Engineer: The target is a DUF7674 family protein from Burkholderiales.

Target sequence: MPKRDRSQLLRELKAAFPEITSQLNAEQGLLHFEVDVFRRFAQRAIFDGERDTAVQCFSLAATYLTEGNSAVRDAIDVSFIEPMEFGSPPNERRWAWEALPEVLKNAYVAFHRKSAV

Starting binder sequence: MIDLENLSNPEVAEALQQEIIELFQDILDSRSSKSPPRSKLRRRLLSLWEEFRDAEAVSDEDTKREMYQTIVDSLAEVQEEFEELQ

Co-folded model of the target and the binder:
């Protein structure tokens, strides 16, 4: 089966999260910066306690880390999960770490050498 | 060297954007692109990109120029640190 590409990712992001469409369009063609728009949206959901939104973001990111082509997998790895923040003591967002799909936890730990919480 | 005296010149903003993009891509293309020091530099560049977008929305020219100058200075630091890793 063909791997998922950048165009498919952007279409799914705009369908799932129409409120970031203009920001995604502003970065059109710059995959890592488009993914960073997505990361910042997920980051806000984590810190604002918007659990359903955060879980939707994580599910979509996990799908593309698993099924994306090499460019997309690299962007999710480097520009989505690697820079993600889960807070510092005593305000860690343990619920968000616990909600991360295993593939995203593994990518985070592979780089950071520890869990976020 | 980006000349910040004439902010109405669209080439100023374009040059700054291109420097951030090119440096980000250079770090991605480097052999050890996922090393912790390089990851830190990429994250700084993503932050500088957001700062650039914020500066574009500022109407006060003196404030805007100061924000662009801060970004230029930070880019020089990122470039220098990247060269030290090579």
């Amino acid at each position: 089966m063909p791997k998922r590409d950048r165009s498919q990712l952007l279409r799914e992001l705009k369908a799932a999260f129409p409120e970031i469409t203009s920001q995604l369009n502003a970065e059109q063609g710059l995959l890592h910066f488009e993914v960073d728009v997505f990361r910042r949206f997920a980051q806000r959901a984590i810190f604002d306690g918007e659990r359903d939104t955060a879980v939707q973001c994580f599910s979509l990111a996990a799908t593309y880390l698993t099924e994306g082509n090499s460019a997309v997998r690299d962007a999710i790895d480097v520009s989505f999960i690697e820079p993600m923040e889960f807070g510092s003591p005593p305000n860690e967002r343990r619920w968000a770490w616990e909600a991360l799909p295993e593939v995203l936890k593994n990518a985070y730990v592979a780089f950071h050498r520890k869990s976020a919480v | 060297m980006i000349d910040l005296e004439n902010l109405s010149n669209p080439e100023v903003a374009e040059a700054l954007q291109q420097e951030i993009i090119e440096l980000f891509q250079d770090i991605l293309d480097s052999r050890s692109s996922k090393s912790p020091p390089r990851s830190k530099l990429r994250r700084r560049l993503l932050s500088l990109w957001e700062e650039f977008r914020d500066a574009e929305a500022v109407s006060d020219e003196d404030t805007k120029r100061e924000m662009y100058q801060t970004i230029v200075d930070s880019l020089a630091e990122v470039q220098e640190e990247f060269e030290e890793l090579q």

Analyst: Every structure and binding effect discussed here is computed, not measured.

Engineer: What does I21F/F24I do, in the binder's first helix?

Analyst: It is predicted to bind far worse. In the parent, Ile21 rests against target Leu30, and Phe24 against target His32 and Phe33. The variant has no reliable pose, so its contacts can't be read. Both positions stay hydrophobic, which suggests that shape matters as well.

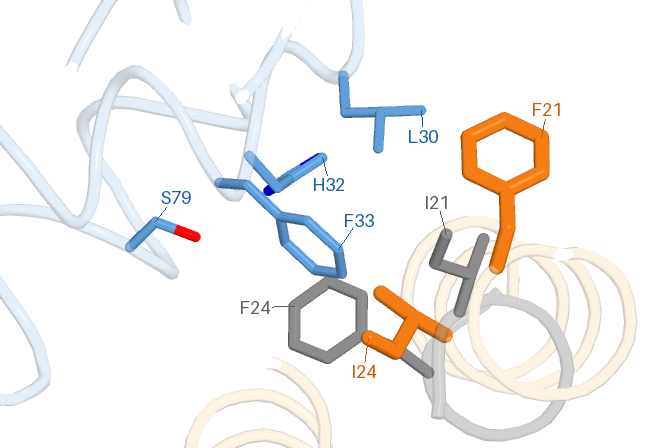
I21F and F24I near target Leu30, His32 and Phe33, with old side chains in gray, new ones in orange and target residues in blue. Only one of the repeated predictions is pictured each time, with dashes for its possible hydrogen bonds; a bond that most other predictions lack is treated as absent in the text.

Engineer: And L46K/R53E, in the second helix?

Analyst: The modelled interface deteriorates. Binder Lys46 keeps the leucine's packing on target Phe33 and Asp36 and adds a hydrogen bond to Ser79. But binder Arg53 had a salt bridge to target Glu27 and a hydrogen bond to the Ala26 backbone, and Glu53 trades these for a negative charge beside Glu27. Binder Glu50 also ends up near target Asp36. Repulsion is a plausible cause.

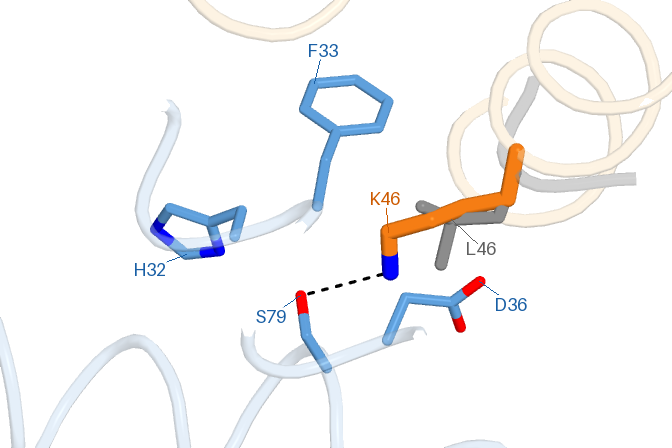
L46K with target His32, Phe33, Asp36 and Ser79.

Engineer: How does K34E/R42Q fare?

Analyst: It comes out far behind in the prediction. The binder's loop residue Lys34 paired with target Asp77, whereas Glu34 finds no stable partner. Binder Arg42 lay against target Val78 and paired with Glu82, but Gln42 only grazes Val78. Stripping positive charge from opposite this acidic patch probably explains the loss.

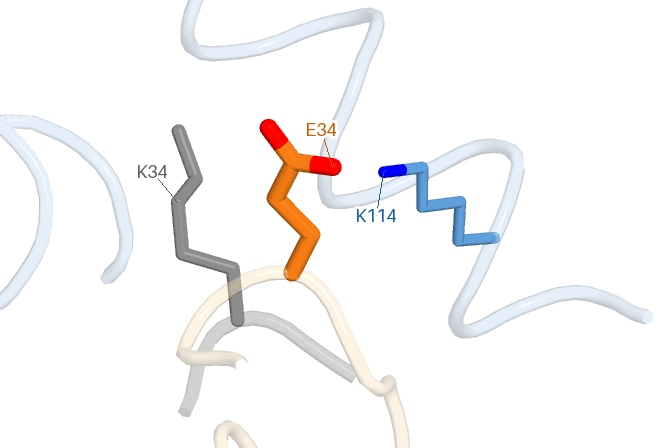
K34E with target Lys114, the old binder superimposed on the new pose.

Engineer: What about F24M/S39K?

Analyst: Predicted binding is much weaker, and the binder's placement becomes uncertain. The mutations remove the binder ring that met target His32 and Phe33, along with the small Ser39, which touched target Phe111 and hydrogen-bonded to Glu82. Lysine may be too long there, but the lost ring could equally be responsible.

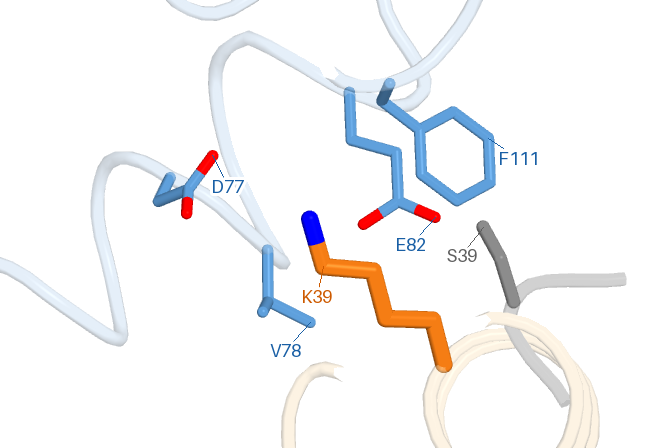
S39K with target Asp77, Val78, Glu82 and Phe111.

Engineer: What happens with I21M/W49Q/R53Y?

Analyst: This variant is predicted to bind worse. On the binder, Met21 still meets target Leu30. Gln49 keeps the tryptophan's contacts with target Glu27 and Phe33, including the Glu27 hydrogen bond, but no longer reaches Leu30. Tyr53 holds the backbone bond to target Ala26 and packs against Glu27 without a salt bridge. Binder Ile20 gains contact with target Phe33. These modest shifts don't single out a cause.

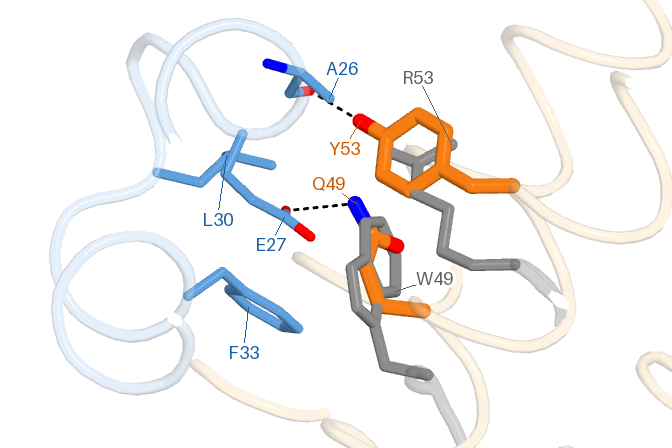
W49Q and R53Y with target Ala26, Glu27, Leu30 and Phe33.

Engineer: And I21W/F24S?

Analyst: It is predicted to weaken binding sharply, with no dependable pose. Binder position 21, beside target Leu30, becomes much bulkier, while position 24 loses its ring against target His32 and Phe33. Extra bulk at one site apparently can't replace packing at the other.

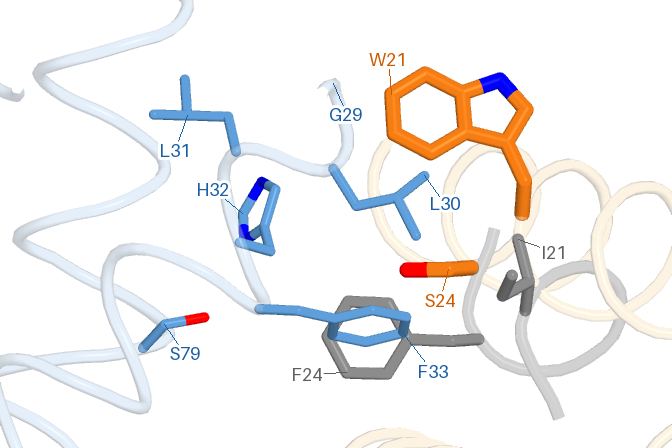
I21W and F24S near target Leu30, His32 and Phe33.

Engineer: What does P36R/S39A do, in the second helix?

Analyst: The modelled interface improves. Binder Pro36 only brushed target Phe111, while Arg36 lies against Phe111 and His112 and hydrogen-bonds to the backbone of both. Arginine's reach and hydrogen donors suit exposed carbonyls. Binder Ala39 gives up the serine's bond to target Glu82 but stays against Phe111. Binder Lys34 also picks up target Val78, and binder Arg43 pairs with target Glu85. The credit belongs to both mutations together, and this variant becomes the parent.

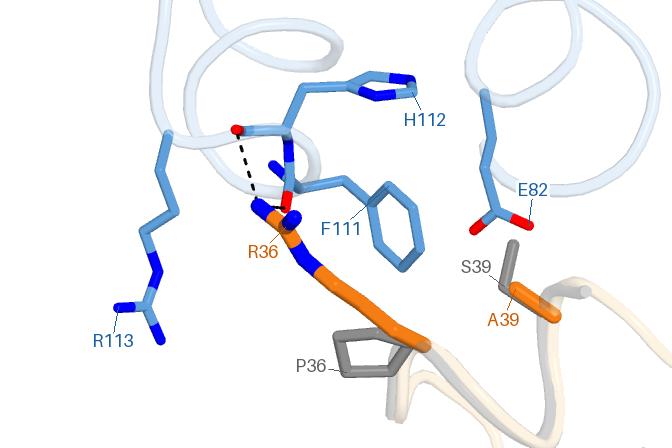
P36R and S39A with target Glu82, Phe111, His112 and Arg113.

Engineer: How does F24Y/E50W compare with that?

Analyst: It falls behind in the prediction, despite new contacts. Binder Tyr24 keeps the ring packing and adds a hydrogen bond to target Ser79. Binder Trp50 spreads over target Glu27, Asp36, Val37 and Arg40 and hydrogen-bonds to Asp36, but sacrifices the glutamate's salt bridge to Arg40. Meanwhile binder Lys34 leaves target Val78, and binder Arg36 stops packing on Phe111. Those losses may outweigh the gains.

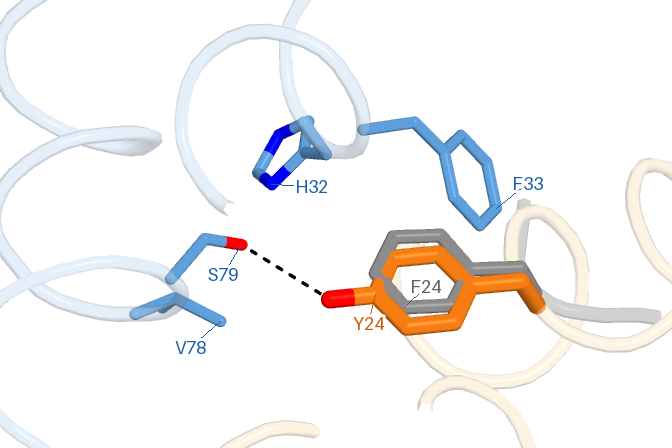
F24Y with target His32, Phe33, Val78 and Ser79.

Engineer: What about K34R/L46F/T70E?

Analyst: That combination is predicted to strengthen binding. Binder Arg34 retains the lysine's contacts with target Asp77 and Val78 and extends to Glu82 and Phe111, its broad charged tip bridging both acids. Binder Phe46 covers target His32 and Ser79 as well as Phe33 and Asp36, probably filling space that leucine left open. Binder position 70, in the third helix, has no lasting target contact before or after. Although binder Arg36 loses its bond to the Phe111 backbone, all three mutations carry forward.

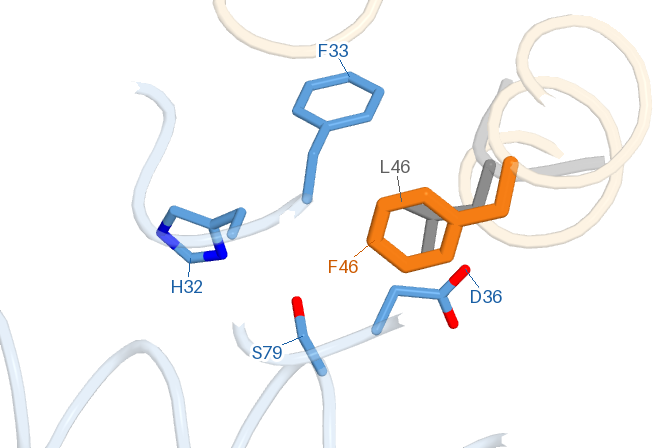
L46F with target His32, Phe33, Asp36 and Ser79.

Engineer: And L28F/F46M/R53H?

Analyst: The modelled interface deteriorates badly. In the binder's first helix, Phe28 adds target Asp74 to the leucine's contacts with His32 and Val78. Binder Met46 loses target Ser79. Binder His53 hydrogen-bonds to target Glu27, replacing the salt bridge and dropping the Ala26 backbone bond. Crowding at 28 or thinner packing at 46 could contribute, but the contacts don't explain so large a drop.

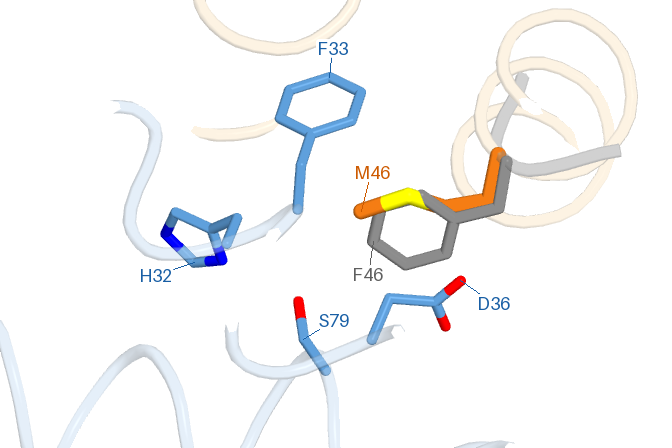
F46M with target His32, Phe33, Asp36 and Ser79.

Engineer: Where does L28K/E50G land?

Analyst: It is predicted to bind worse. Binder Lys28 stays on target His32 and gains a salt bridge to Asp74, but loses the hydrophobic contact with Val78. Binder Gly50 has no side chain to pair with target Arg40, and glycine tends to destabilize helices. Binder Arg43 also slips off target Pro83. The new charge pair seems insufficient compensation.

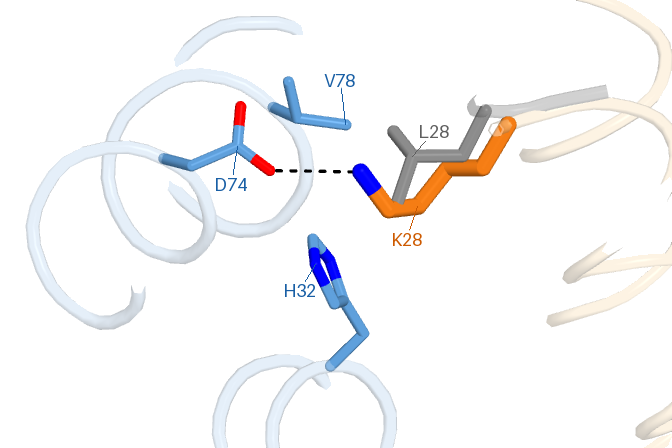
L28K with target His32, Asp74 and Val78.

Engineer: What is the effect of R36N/R42L?

Analyst: Predicted binding weakens. The shorter binder Asn36 hardly reaches target Phe111 and His112. Binder Leu42 leaves target Val78 and touches Glu82 with no charge to offer it. Binder Arg38 takes over pairing with Glu82, but binder Arg34 loses target Asp77, Val78 and Glu82. These arginines appear to work as a network, where changing some unsettles another.

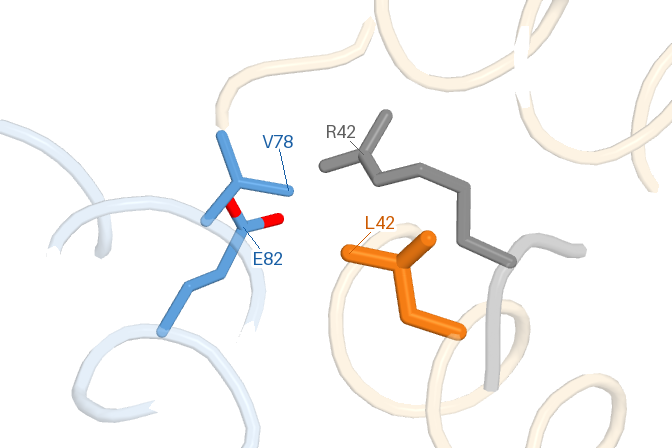
R42L with target Val78 and Glu82.

Engineer: And R34G/F46M?

Analyst: It comes out behind in the prediction. Binder Gly34 forfeits the salt bridges to target Asp77 and Glu82 and the packing on Val78 and Phe111. Binder Met46 again falls short of target Ser79. This partly undoes the earlier gain in contacts, though neither mutation is tested alone.

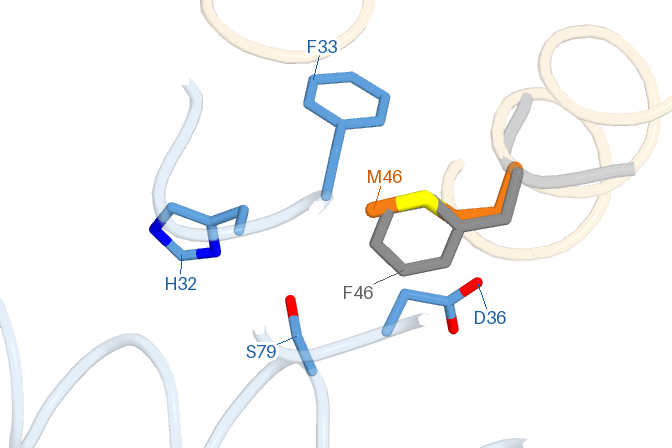
F46M beside target His32, Phe33, Asp36 and Ser79.

Engineer: How does W49M/R53H do?

Analyst: It is predicted to bind better and becomes the parent. Binder Met49 keeps only target Phe33, giving up the tryptophan's contacts with Glu27 and Leu30. Binder His53 sits against target Ala26 and Glu27, with a hydrogen bond to Glu27 in place of arginine's salt bridge and backbone bond. The contacts don't readily explain the gain, though the smaller pair may fit together more comfortably. It also suggests that His53 alone did not cause the drop with L28F/F46M/R53H.

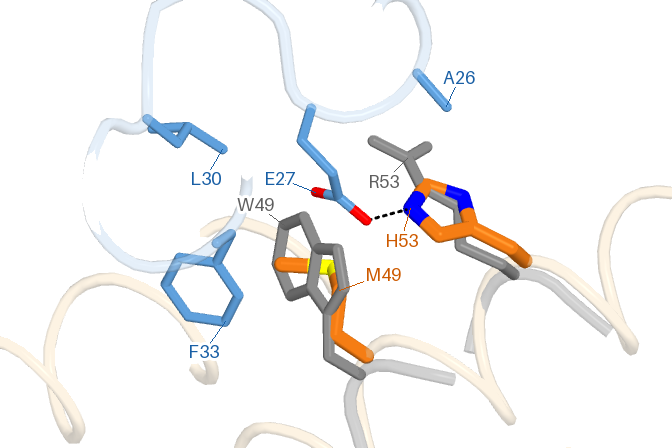
W49M and R53H with target Ala26, Glu27, Leu30 and Phe33.

Engineer: What about R36Y/R42W?

Analyst: Those are predicted to weaken binding greatly. Binder Tyr36 just skims target Phe111 and lacks arginine's bond to the His112 backbone. Binder Trp42 keeps target Val78, but offers Glu82 a neutral hydrogen bond instead of a salt bridge. Binder Phe46 also loses target His32, and binder Glu50 its packing on Arg40. Rigid rings seem poor substitutes for flexible, charged chains here.

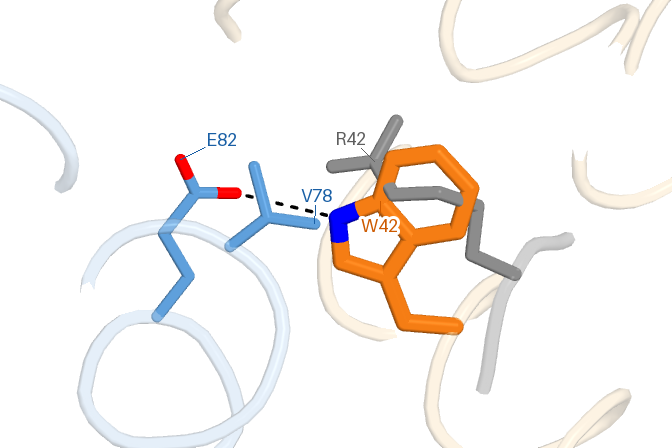
R42W with target Val78 and Glu82.

Engineer: And R31P/A39S/H53R?

Analyst: Predicted binding is essentially unchanged, so the parent stays. In the binder's loop, Pro31 loses arginine's salt bridge to target Asp74. Binder Ser39 regains the hydrogen bond to target Glu82, and binder Arg53 regains the Glu27 salt bridge and Ala26 backbone bond. The effects may cancel, or each may be small.

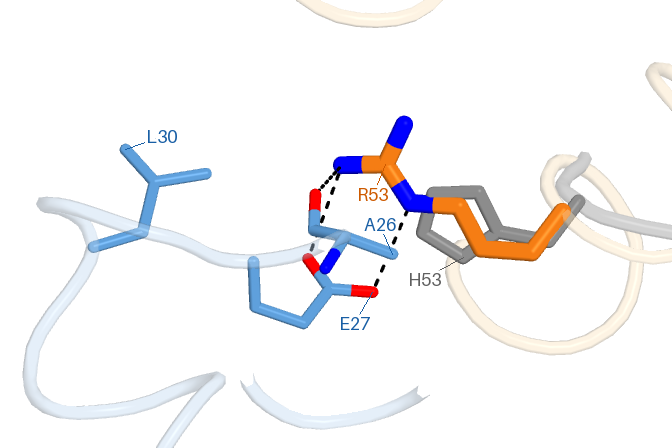
H53R with target Ala26, Glu27 and Leu30.

Engineer: Which design is best overall?

Analyst: The one carrying K34R/P36R/S39A/L46F/W49M/R53H/T70E. It is predicted to bind far better than the starting design, with a confidently modelled interface.

Final binder sequence: MIDLENLSNPEVAEALQQEIIELFQDILDSRSSRSRPRAKLRRRLFSLMEEFHDAEAVSDEDTKREMYQEIVDSLAEVQEEFEELQ

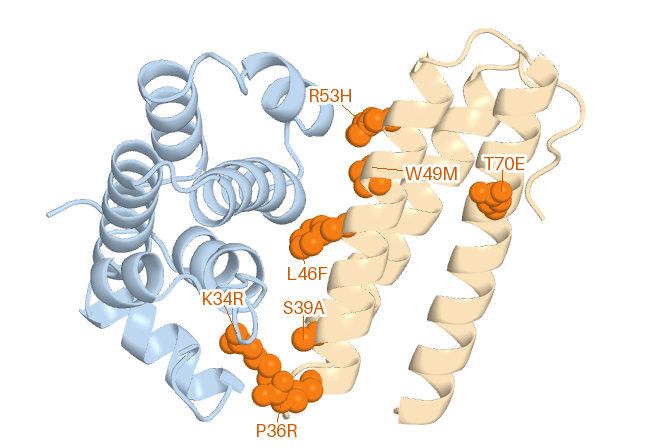
The whole final complex, with the target in pale blue, the binder in pale orange and side chains that differ from the start as orange spheres.

Engineer: So what does this target want from a binder?

Analyst: The mutations came in groups, so preferences at single positions are inferences. The predictions favor close hydrophobic packing around target Leu30, His32 and Phe33, supplied by binder Ile20, Ile21, Phe24, Leu28, Phe46 and Met49. Every variant that replaced Phe24 fell behind, and the largest drops among them came without an aromatic ring there.

They also favor long, positive side chains along the acidic stretch. Binder Arg34 and Arg42 serve target Asp77 and Glu82, Arg43 serves Glu85, and Arg36 reaches Phe111 and the His112 backbone. Binder Arg31 pairs with target Asp74 but may be dispensable. Binder position 39 suits a small alanine or serine, position 50 a glutamate facing target Arg40, and position 53 a histidine or arginine donating a hydrogen bond to target Glu27.

The predictions argue against acids at binder positions 34 and 53, neutral replacements for the arginines at 34, 36 and 42, and large rings at 21, 28 or 50. Extra contacts alone are no guarantee of better predicted binding.